The target is a winged helix-turn-helix transcriptional regulator, or possibly one domain of it, from Candidatus Methanarcanum hacksteinii.

Target sequence: MELPATRSIHEGLDFEIVNKMESNPKITRTELASDLGVAESTISNHISSLIADGYIAREGSKKTGVWVILRK

The site combined a helix end, a neighbouring strand and residues near both termini. The binder was a nanobody of 118 residues, numbered sequentially rather than by an antibody convention.

Starting design: QVQLQESGGGLVQAGGSLRLSCAASAALSSLSFMGWYRQAPGKERAAAAAAIGRRGTYAADSVKGRFTISRDNAKNTVYLQMNSLKPEDTAVYYCAAVSLLDGGRLYWGQGTQVTVSS

Predicted structure:
């Protein structure tokens, strides 16, 4: 059986977060929470997982940086 | 802060192979992502092959079956094995890494030129 090397994001909250980051690379966690109707802690947990899984990264400083989509 | 050093680029005939290396100044276990991107003249930087991350490997459709990414944790190095090279693979290849210790901050190497002649 051949297993896929990685999986892409194509639905759910992670998908919506990545789409909004792609459209607005400076979007904040607060804005994501408001836009998507979830708690900010939920956004933070999903962002941490997306970073750890290699889907997104931060380019530049925490304050002036932008979100970069590494893969979808 | 992570420093990345690419090597292994050069000139090769179509159908040939090259192996790129990217040495990191940090342990690979501290990185959530290492990957290879490429930029042809006049074009935007795009994924050449996906990275090694904790969910496995990924390769862009244009290079699937031809490029293989691997790692050597003891040497803090990631490799890109490029087979069946085509002139359209000509580009500067950049190593990128994401540090978990820096809150997911992205670092880039300086790039290595790959030129595939027909």
């Amino acid at each position: 059986m051949e297993l896929p090397a990685t999986r892409s994001i194509h639905e759910g909250l992670d998908f919506e977060i990545v789409n909004k980051m792609e459209s607005n690379p400076k979007i904040t966690r607060t804005e994501l929470a408001s836009d998507l109707g979830v708690a900010e802690s939920t956004i933070s947990n999903h962002i941490s997982s997306l970073i750890a899984d290699g889907y997104i990264a931060r380019e530049g400083s925490k304050k002036t940086g932008v979100w970069v989509i590494l893969r979808k | 802060q992570v420093q990345l050093q690419e090597s292994g680029g050069g000139l090769v005939q179509a159908g040939g192979s090259l192996r790129l290396s990217c040495a990191a100044s940090a342990a690979l276990s501290s990185l959530s992502f290492m990957g290879w991107y490429r930029q042809a003249p006049g074009k935007e930087r795009a994924a050449a092959a996906a990275a090694i991350g904790r969910r496995g490997t990924y390769a862009a459709d244009s290079v699937k079956g031809r490029f293989t990414i691997s790692r050597d944790n003891a040497k803090n190095t990631v490799y890109l094995q490029m087979n069946s090279l085509k002139p359209e693979d000509t580009a500067v290849y950049y190593c990128a890494a994401v540090s978990l210790l820096d809150g997911g901050r992205l670092y880039w190497g300086q790039g290595t030129q790959v030129t595939v002649s027909s």

Initially, CDR1 and CDR2 met the helix end at target residues Ile51 to Gly54, while CDR3 lay along the strand from target Ala57 to Glu59. Each step introduced mutations into the working design, the best binder so far, and was compared with it. All structures and effects on binding were computed, and none was measured.

## Step 1: Positions 56, 58 and 104

With Gly56Tyr + Tyr58Trp + Gly104Tyr, the binder was predicted to fall far behind the working design. No reliable pose emerged. The CDR2 residues Gly56 and Tyr58 had only grazed the target, but Gly104 in CDR3 had formed a backbone hydrogen bond with target Arg58. A ring there may have crowded this close approach.

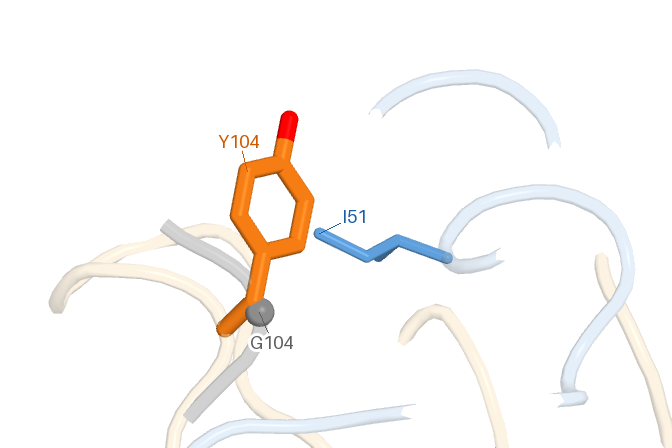
Gly104Tyr near target Ile51, with the old residue in gray, the new in orange and the target's residues in blue. The close-ups each come from a single predicted structure, whose polar contacts are dashed; some don't hold up in repeat predictions, and the text doesn't count them.

## Step 2: Positions 32, 58 and 106

After Ser32Arg + Tyr58Asp + Leu106Phe, the binder was predicted to bind far more loosely, and its placement was uncertain. Ser32 in CDR1 had hydrogen-bonded to the backbone of target Ile51. Leu106 in CDR3 had paired its backbone with target Arg58 and rested against target Glu59 and Val68. Either larger replacement could have been a poor fit.

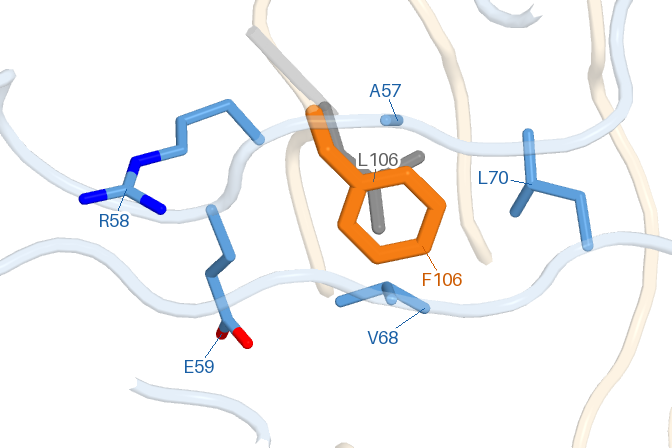
Leu106Phe beside target Ala57, Arg58, Glu59, Val68 and Leu70.

## Step 3: Positions 57 and 106

Thr57Ser + Leu106His was predicted to make a much looser binder, with no dependable pose. Thr57 in CDR2 had merely brushed target Thr6, so suspicion fell on the polar ring that replaced Leu106 against the strand.

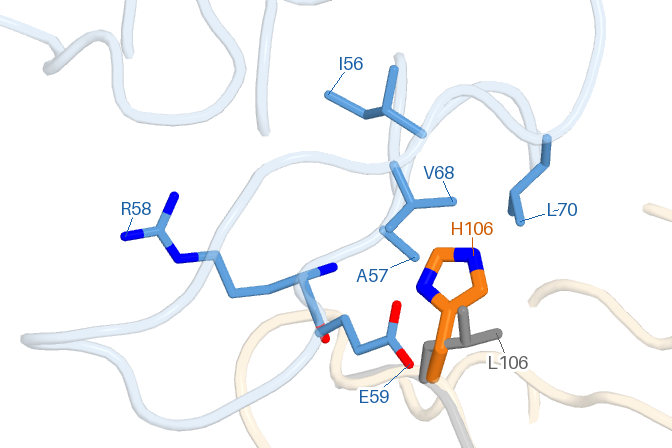
Leu106His laid onto the earlier pose, beside target Ala57, Glu59 and Val68.

## Step 4: Positions 33 and 104

The Phe33Val + Gly104Glu mutant was classed as strongly affinity-reducing in the predictions and could not be placed with confidence. It gave up a CDR1 ring that had covered target Gly54 and Leu70, and again put a side chain on the strand-pairing glycine. The two effects could not be separated.

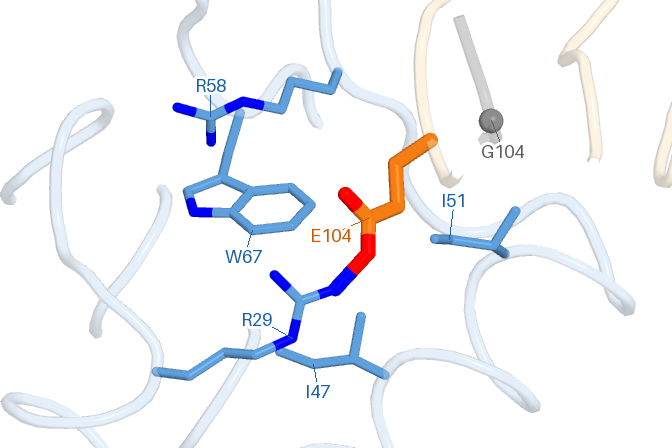
Gly104Glu near target Arg29, Ile51, Arg58 and Trp67.

## Step 5: Positions 32 and 58

Carrying Ser32Gly + Tyr58Phe, the binder was expected to underperform the working design. Without the serine hydroxyl, the hydrogen bond to target Ile51 disappeared, and Phe58 found no lasting partner. Leu106 traded target Val68 for Leu70, and framework Trp108 lost its hydrogen bond to target Glu59.

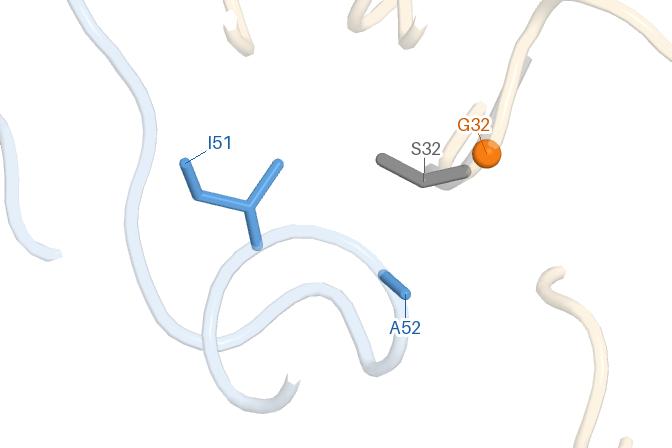
Ser32Gly beside target Ile51 and Ala52.

## Step 6: Positions 32 and 106

Following Ser32Thr + Leu106Trp, predicted binding was far weaker, and no convincing pose remained. Threonine kept a hydroxyl but added a methyl group near the target helix. The larger change, and a plausible source of crowding, was the indole that replaced leucine against the strand.

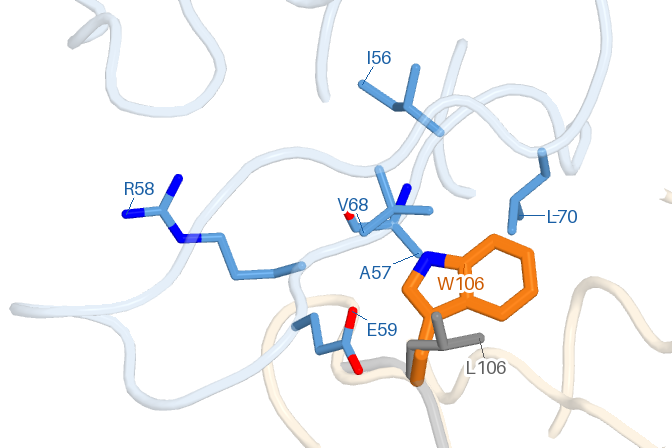
Leu106Trp laid onto the earlier pose, beside target Ala57, Glu59, Val68 and Leu70.

## Step 7: Positions 32, 55 and 100

Ser32Gly + Arg55Phe + Leu100Gly was expected to loosen binding. All three positions lost contact with the helix end in the model. Gly32 lost the hydrogen bond to target Ile51, Phe55 in CDR2 could not replace the salt bridge to target Asp53, and Gly100 in CDR3 left target Ala52 without its leucine partner.

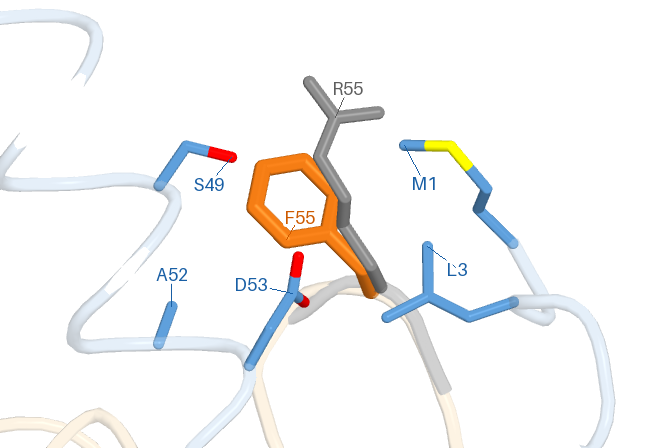
Arg55Phe near target Ala52 and Asp53, with the old binder laid onto the new pose.

## Step 8: Positions 33, 56 and 105

The predictions classed Phe33Val + Gly56Arg + Arg105Gln as affinity-enhancing, and this became the working design. The pose shifted. Arg56 took over the salt bridge to target Asp53 from Arg55, despite lying near the like charge of target Arg71, and Arg54 left target Ala52. Val33 made lighter contact than the ring had.

In CDR3, Arg105 had hovered near target Arg58, whereas Gln105 hydrogen-bonded to that residue's backbone. Exchanging a positive charge for a neutral amide plausibly suited this spot, though no mutation was tested alone.

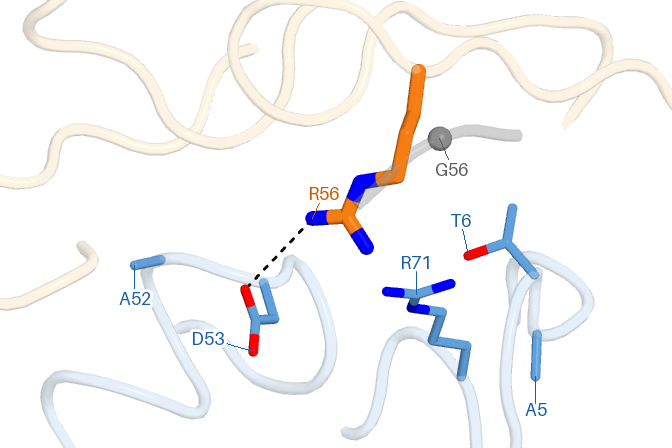
Gly56Arg near target Thr6, Asp53 and Arg71.

## Step 9: Positions 32, 58 and 106

With Ser32Gly + Tyr58Lys + Leu106Val, the binder was expected to trail the new working design by a wide margin. Gly32 again lost the helix. Tyr58 had by now settled on target Leu3 and Pro4, and lysine retained only Pro4. Val106 preserved leucine's contacts, so the other two mutations seemed likelier causes. In the shifted pose, Val33 gained target Leu3 and framework Tyr37 bonded to the backbone of target Glu2, evidently without compensating.

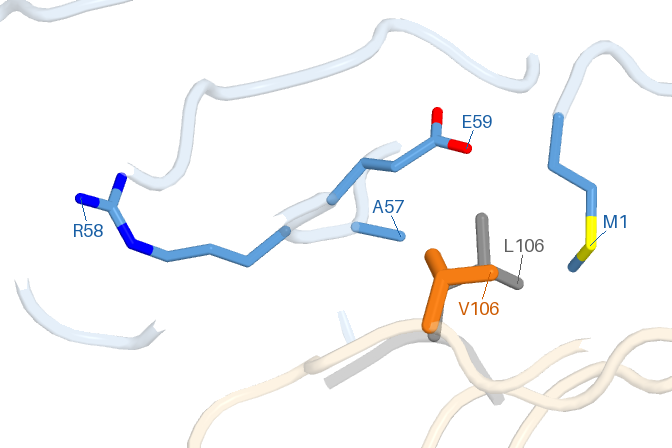
Leu106Val beside target Met1, Ala57, Arg58 and Glu59.

## Step 10: Positions 52, 56 and 106

After Ile52Leu + Arg56Tyr + Leu106Arg, modelled binding was far looser, with no trustworthy pose. Ile52 in CDR2 had made only glancing contacts. Tyrosine could not reproduce the salt bridge to target Asp53, and arginine put a long, charged chain where leucine had lain against the strand.

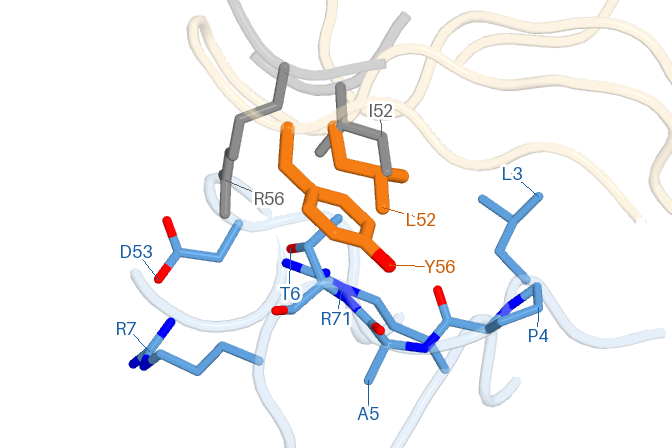
Ile52Leu and Arg56Tyr laid onto the earlier pose, near target Leu3, Asp53 and Arg71.

## Step 11: Positions 56 and 100

Arg56Val + Leu100Ile was predicted to make the binder tighter, and both mutations were carried forward. Val56 surrendered the salt bridge to target Asp53 and only skimmed target Thr6, but it also removed the charge beside target Arg71, against which Ile52 now packed. Ile100 kept target Ala52 while losing leucine's contact with target Ile51. The contacts did not clearly explain the gain, but the salt bridge appeared dispensable.

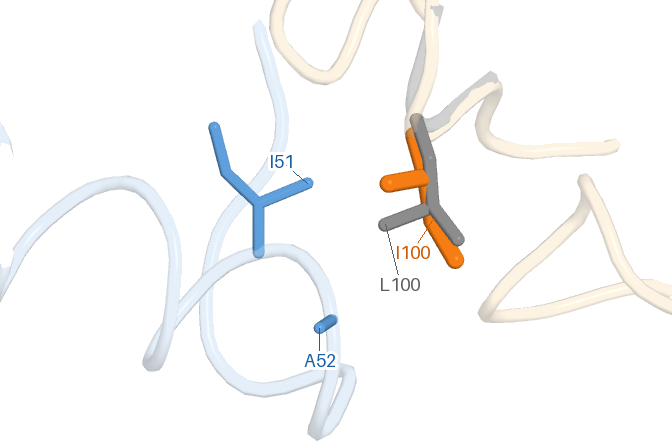
Leu100Ile beside target Ile51 and Ala52.

## Step 12: Positions 58, 99 and 100

Tyr58His + Ser99Thr + Ile100Pro ranked as strongly affinity-reducing in the predictions. The smaller, more polar His58 lost tyrosine's packing on target Leu3 and Pro4, and Pro100 came away from target Ala52. Position 99 in CDR3 had no stable contact before or after. As the pose moved, Tyr37 and Trp108 left target Met1 and Ile52 left target Leu3, suggesting that the hold on the N-terminus mattered.

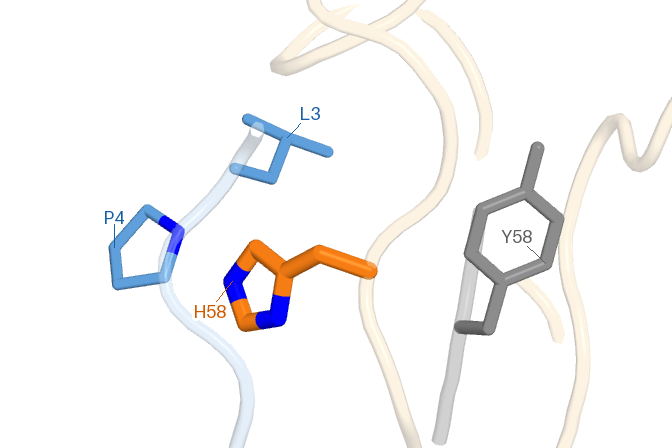
Tyr58His beside target Leu3 and Pro4.

## Step 13: Positions 56, 99 and 104

A binder bearing Val56Thr + Ser99Leu + Gly104Phe was predicted to do far worse than the working design and had no credible pose. Val56 and Ser99 had contributed little direct contact. As with tyrosine and glutamate, replacing Gly104 coincided with loss of the pose, suggesting that its backbone bond to target Arg58 left little room for a side chain.

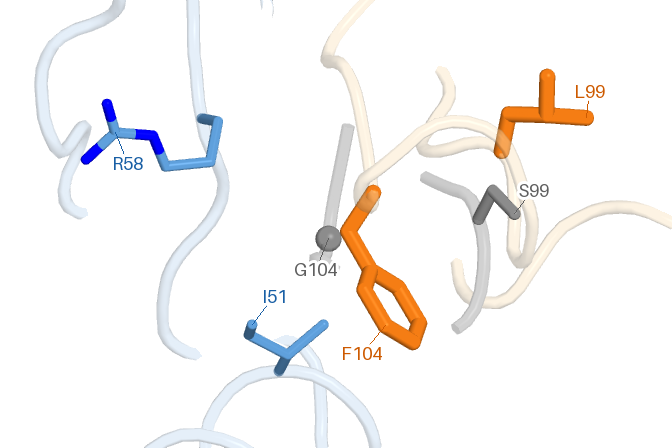
Gly104Phe and Ser99Leu near target Ile51 and Arg58.

## Step 14: Positions 56, 103 and 106

After Val56Arg + Gly103Glu + Leu106Ile, the binder was predicted to bind more tightly and became the working design. In CDR3, Gly103 had scarcely met the target, whereas Glu103 formed a salt bridge with target Arg29. Ile106 kept the backbone bond and the packing on target Met1 and Glu59, and added target Ala57, Arg58 and Val68. Its branched, nonpolar shape appeared well matched to the strand.

The restored Arg56 lay against target Arg71 despite their like charges, without regaining its salt bridge. The three mutations shared the credit.

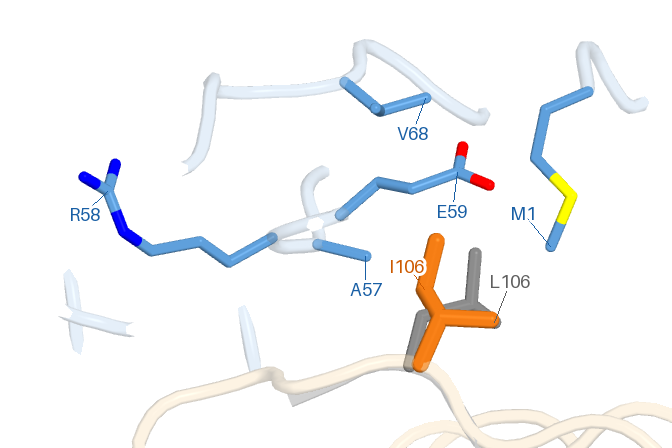
Leu106Ile beside target Met1, Ala57, Arg58, Glu59 and Val68.

## Step 15: Positions 52, 103 and 106

Ile52Leu + Glu103Leu + Ile106Thr was expected to weaken binding greatly. Leu103 forfeited the salt bridge to target Arg29, and Leu52 moved from target Leu3 to Arg71, which Arg56 no longer packed against. Thr106 added a hydrogen bond to the backbone of target Arg58 as Gln105 lost its own, but it covered less of the strand than isoleucine. New contacts from Ala96 and Val98 to target Met1 did not appear to offset these losses.

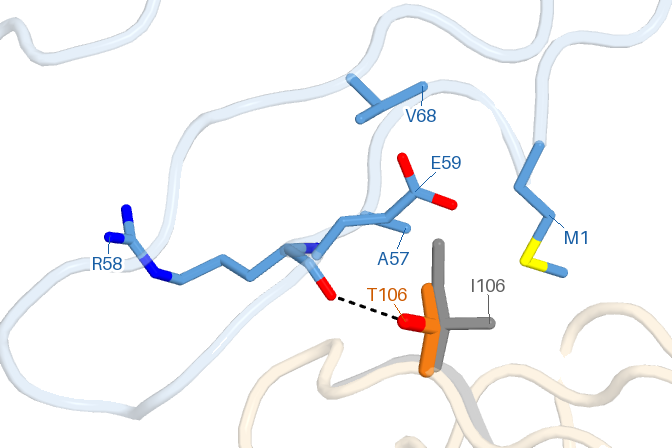
Ile106Thr beside target Met1, Ala57, Arg58, Glu59 and Val68.

## Step 16: Positions 33 and 100

The computed effect of Val33Ala + Ile100Leu was a large reduction in affinity. Ala33 and Leu100 only grazed target Gly54 and Ala52, respectively, where their predecessors had packed. The binder shifted, gaining contacts with target Ile51, Asp53 and Arg71 while Tyr37 lost target Met1 and Ile52 lost target Leu3. Leucine had served at position 100 earlier, so its fit may have depended on its neighbours.

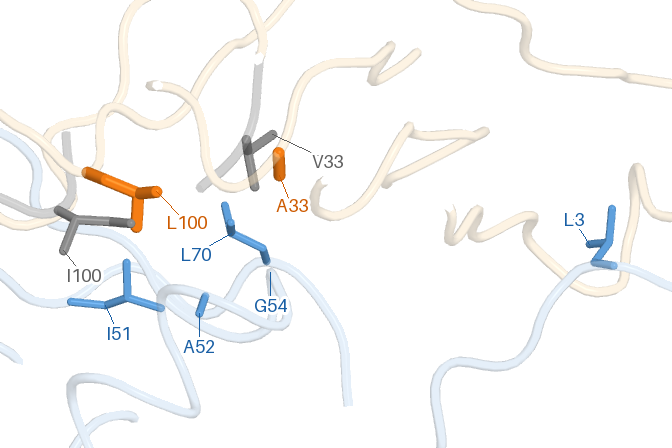
Val33Ala and Ile100Leu near target Ile51, Ala52 and Gly54.

## Step 17: Positions 32, 58 and 99

With Ser32Phe + Tyr58Trp + Ser99His, the binder was expected to fall short of the working design. Phe32 lost the hydrogen bond to target Ile51, His99 found no partner, and Trp58 slid from target Leu3 and Pro4 to Ala5 and Arg71. The shifted pose restored the salt bridge between Arg56 and target Asp53, but again released target Met1 and Leu3.

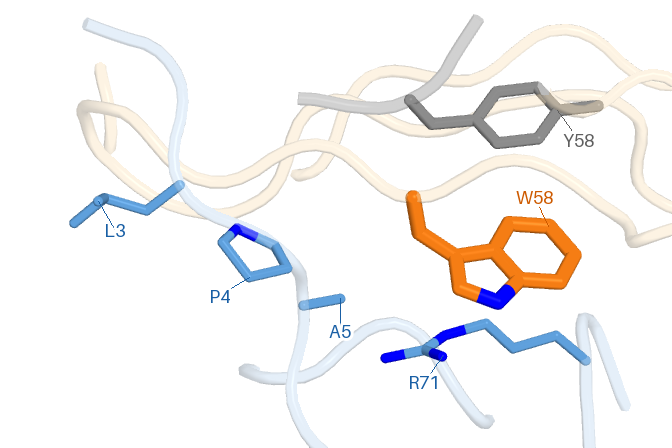
Tyr58Trp near target Leu3, Pro4, Ala5 and Arg71.

## The resulting design and its site

The best design came from step 14 and carried Phe33Val + Gly56Arg + Leu100Ile + Gly103Glu + Arg105Gln + Leu106Ile. It was predicted to bind far better than the starting design, with a confidently modelled interface.

Final design: QVQLQESGGGLVQAGGSLRLSCAASAALSSLSVMGWYRQAPGKERAAAAAAIGRRRTYAADSVKGRFTISRDNAKNTVYLQMNSLKPEDTAVYYCAAVSILDEGQIYWGQGTQVTVSS

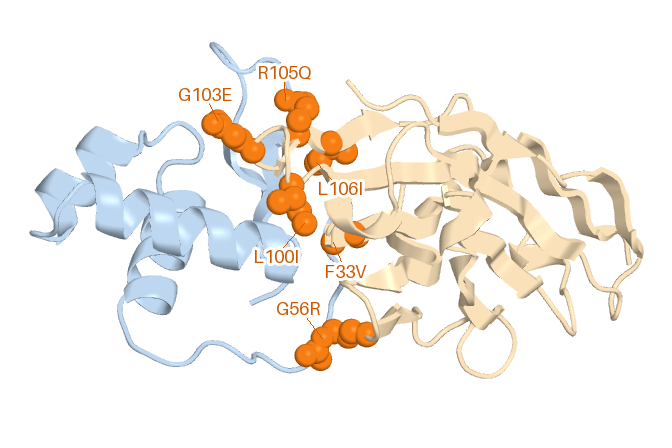
The whole final complex, with the target in pale blue, the binder in pale orange and side chains that differ from the start as orange spheres.

Because mutations always came in groups, preferences at single positions remained inferences. Along the target strand, the predictions favored backbone pairing with target Arg58 through Gly104 and a branched, nonpolar Ile106. They also favored a neutral amide at binder position 105 and an acid at 103, within reach of target Arg29.

At the helix end, they favored a small hydroxyl at binder position 32 for the backbone of target Ile51, with compact hydrophobic residues, Val33 and Ile100, against target Gly54 and Ala52. At the N-terminus, Tyr37 and Trp108 held target Met1, Ile52 held target Leu3, and Tyr58 covered target Leu3 and Pro4. Binder position 56 accepted arginine or valine, and a salt bridge to target Asp53 was not required.

The predictions disfavored every variant that replaced Ser32, Tyr58 or Gly104, or that put a ring or arginine at position 106. Shifts that released the target's Met1 and Leu3 also fared poorly, even when they brought new contacts elsewhere.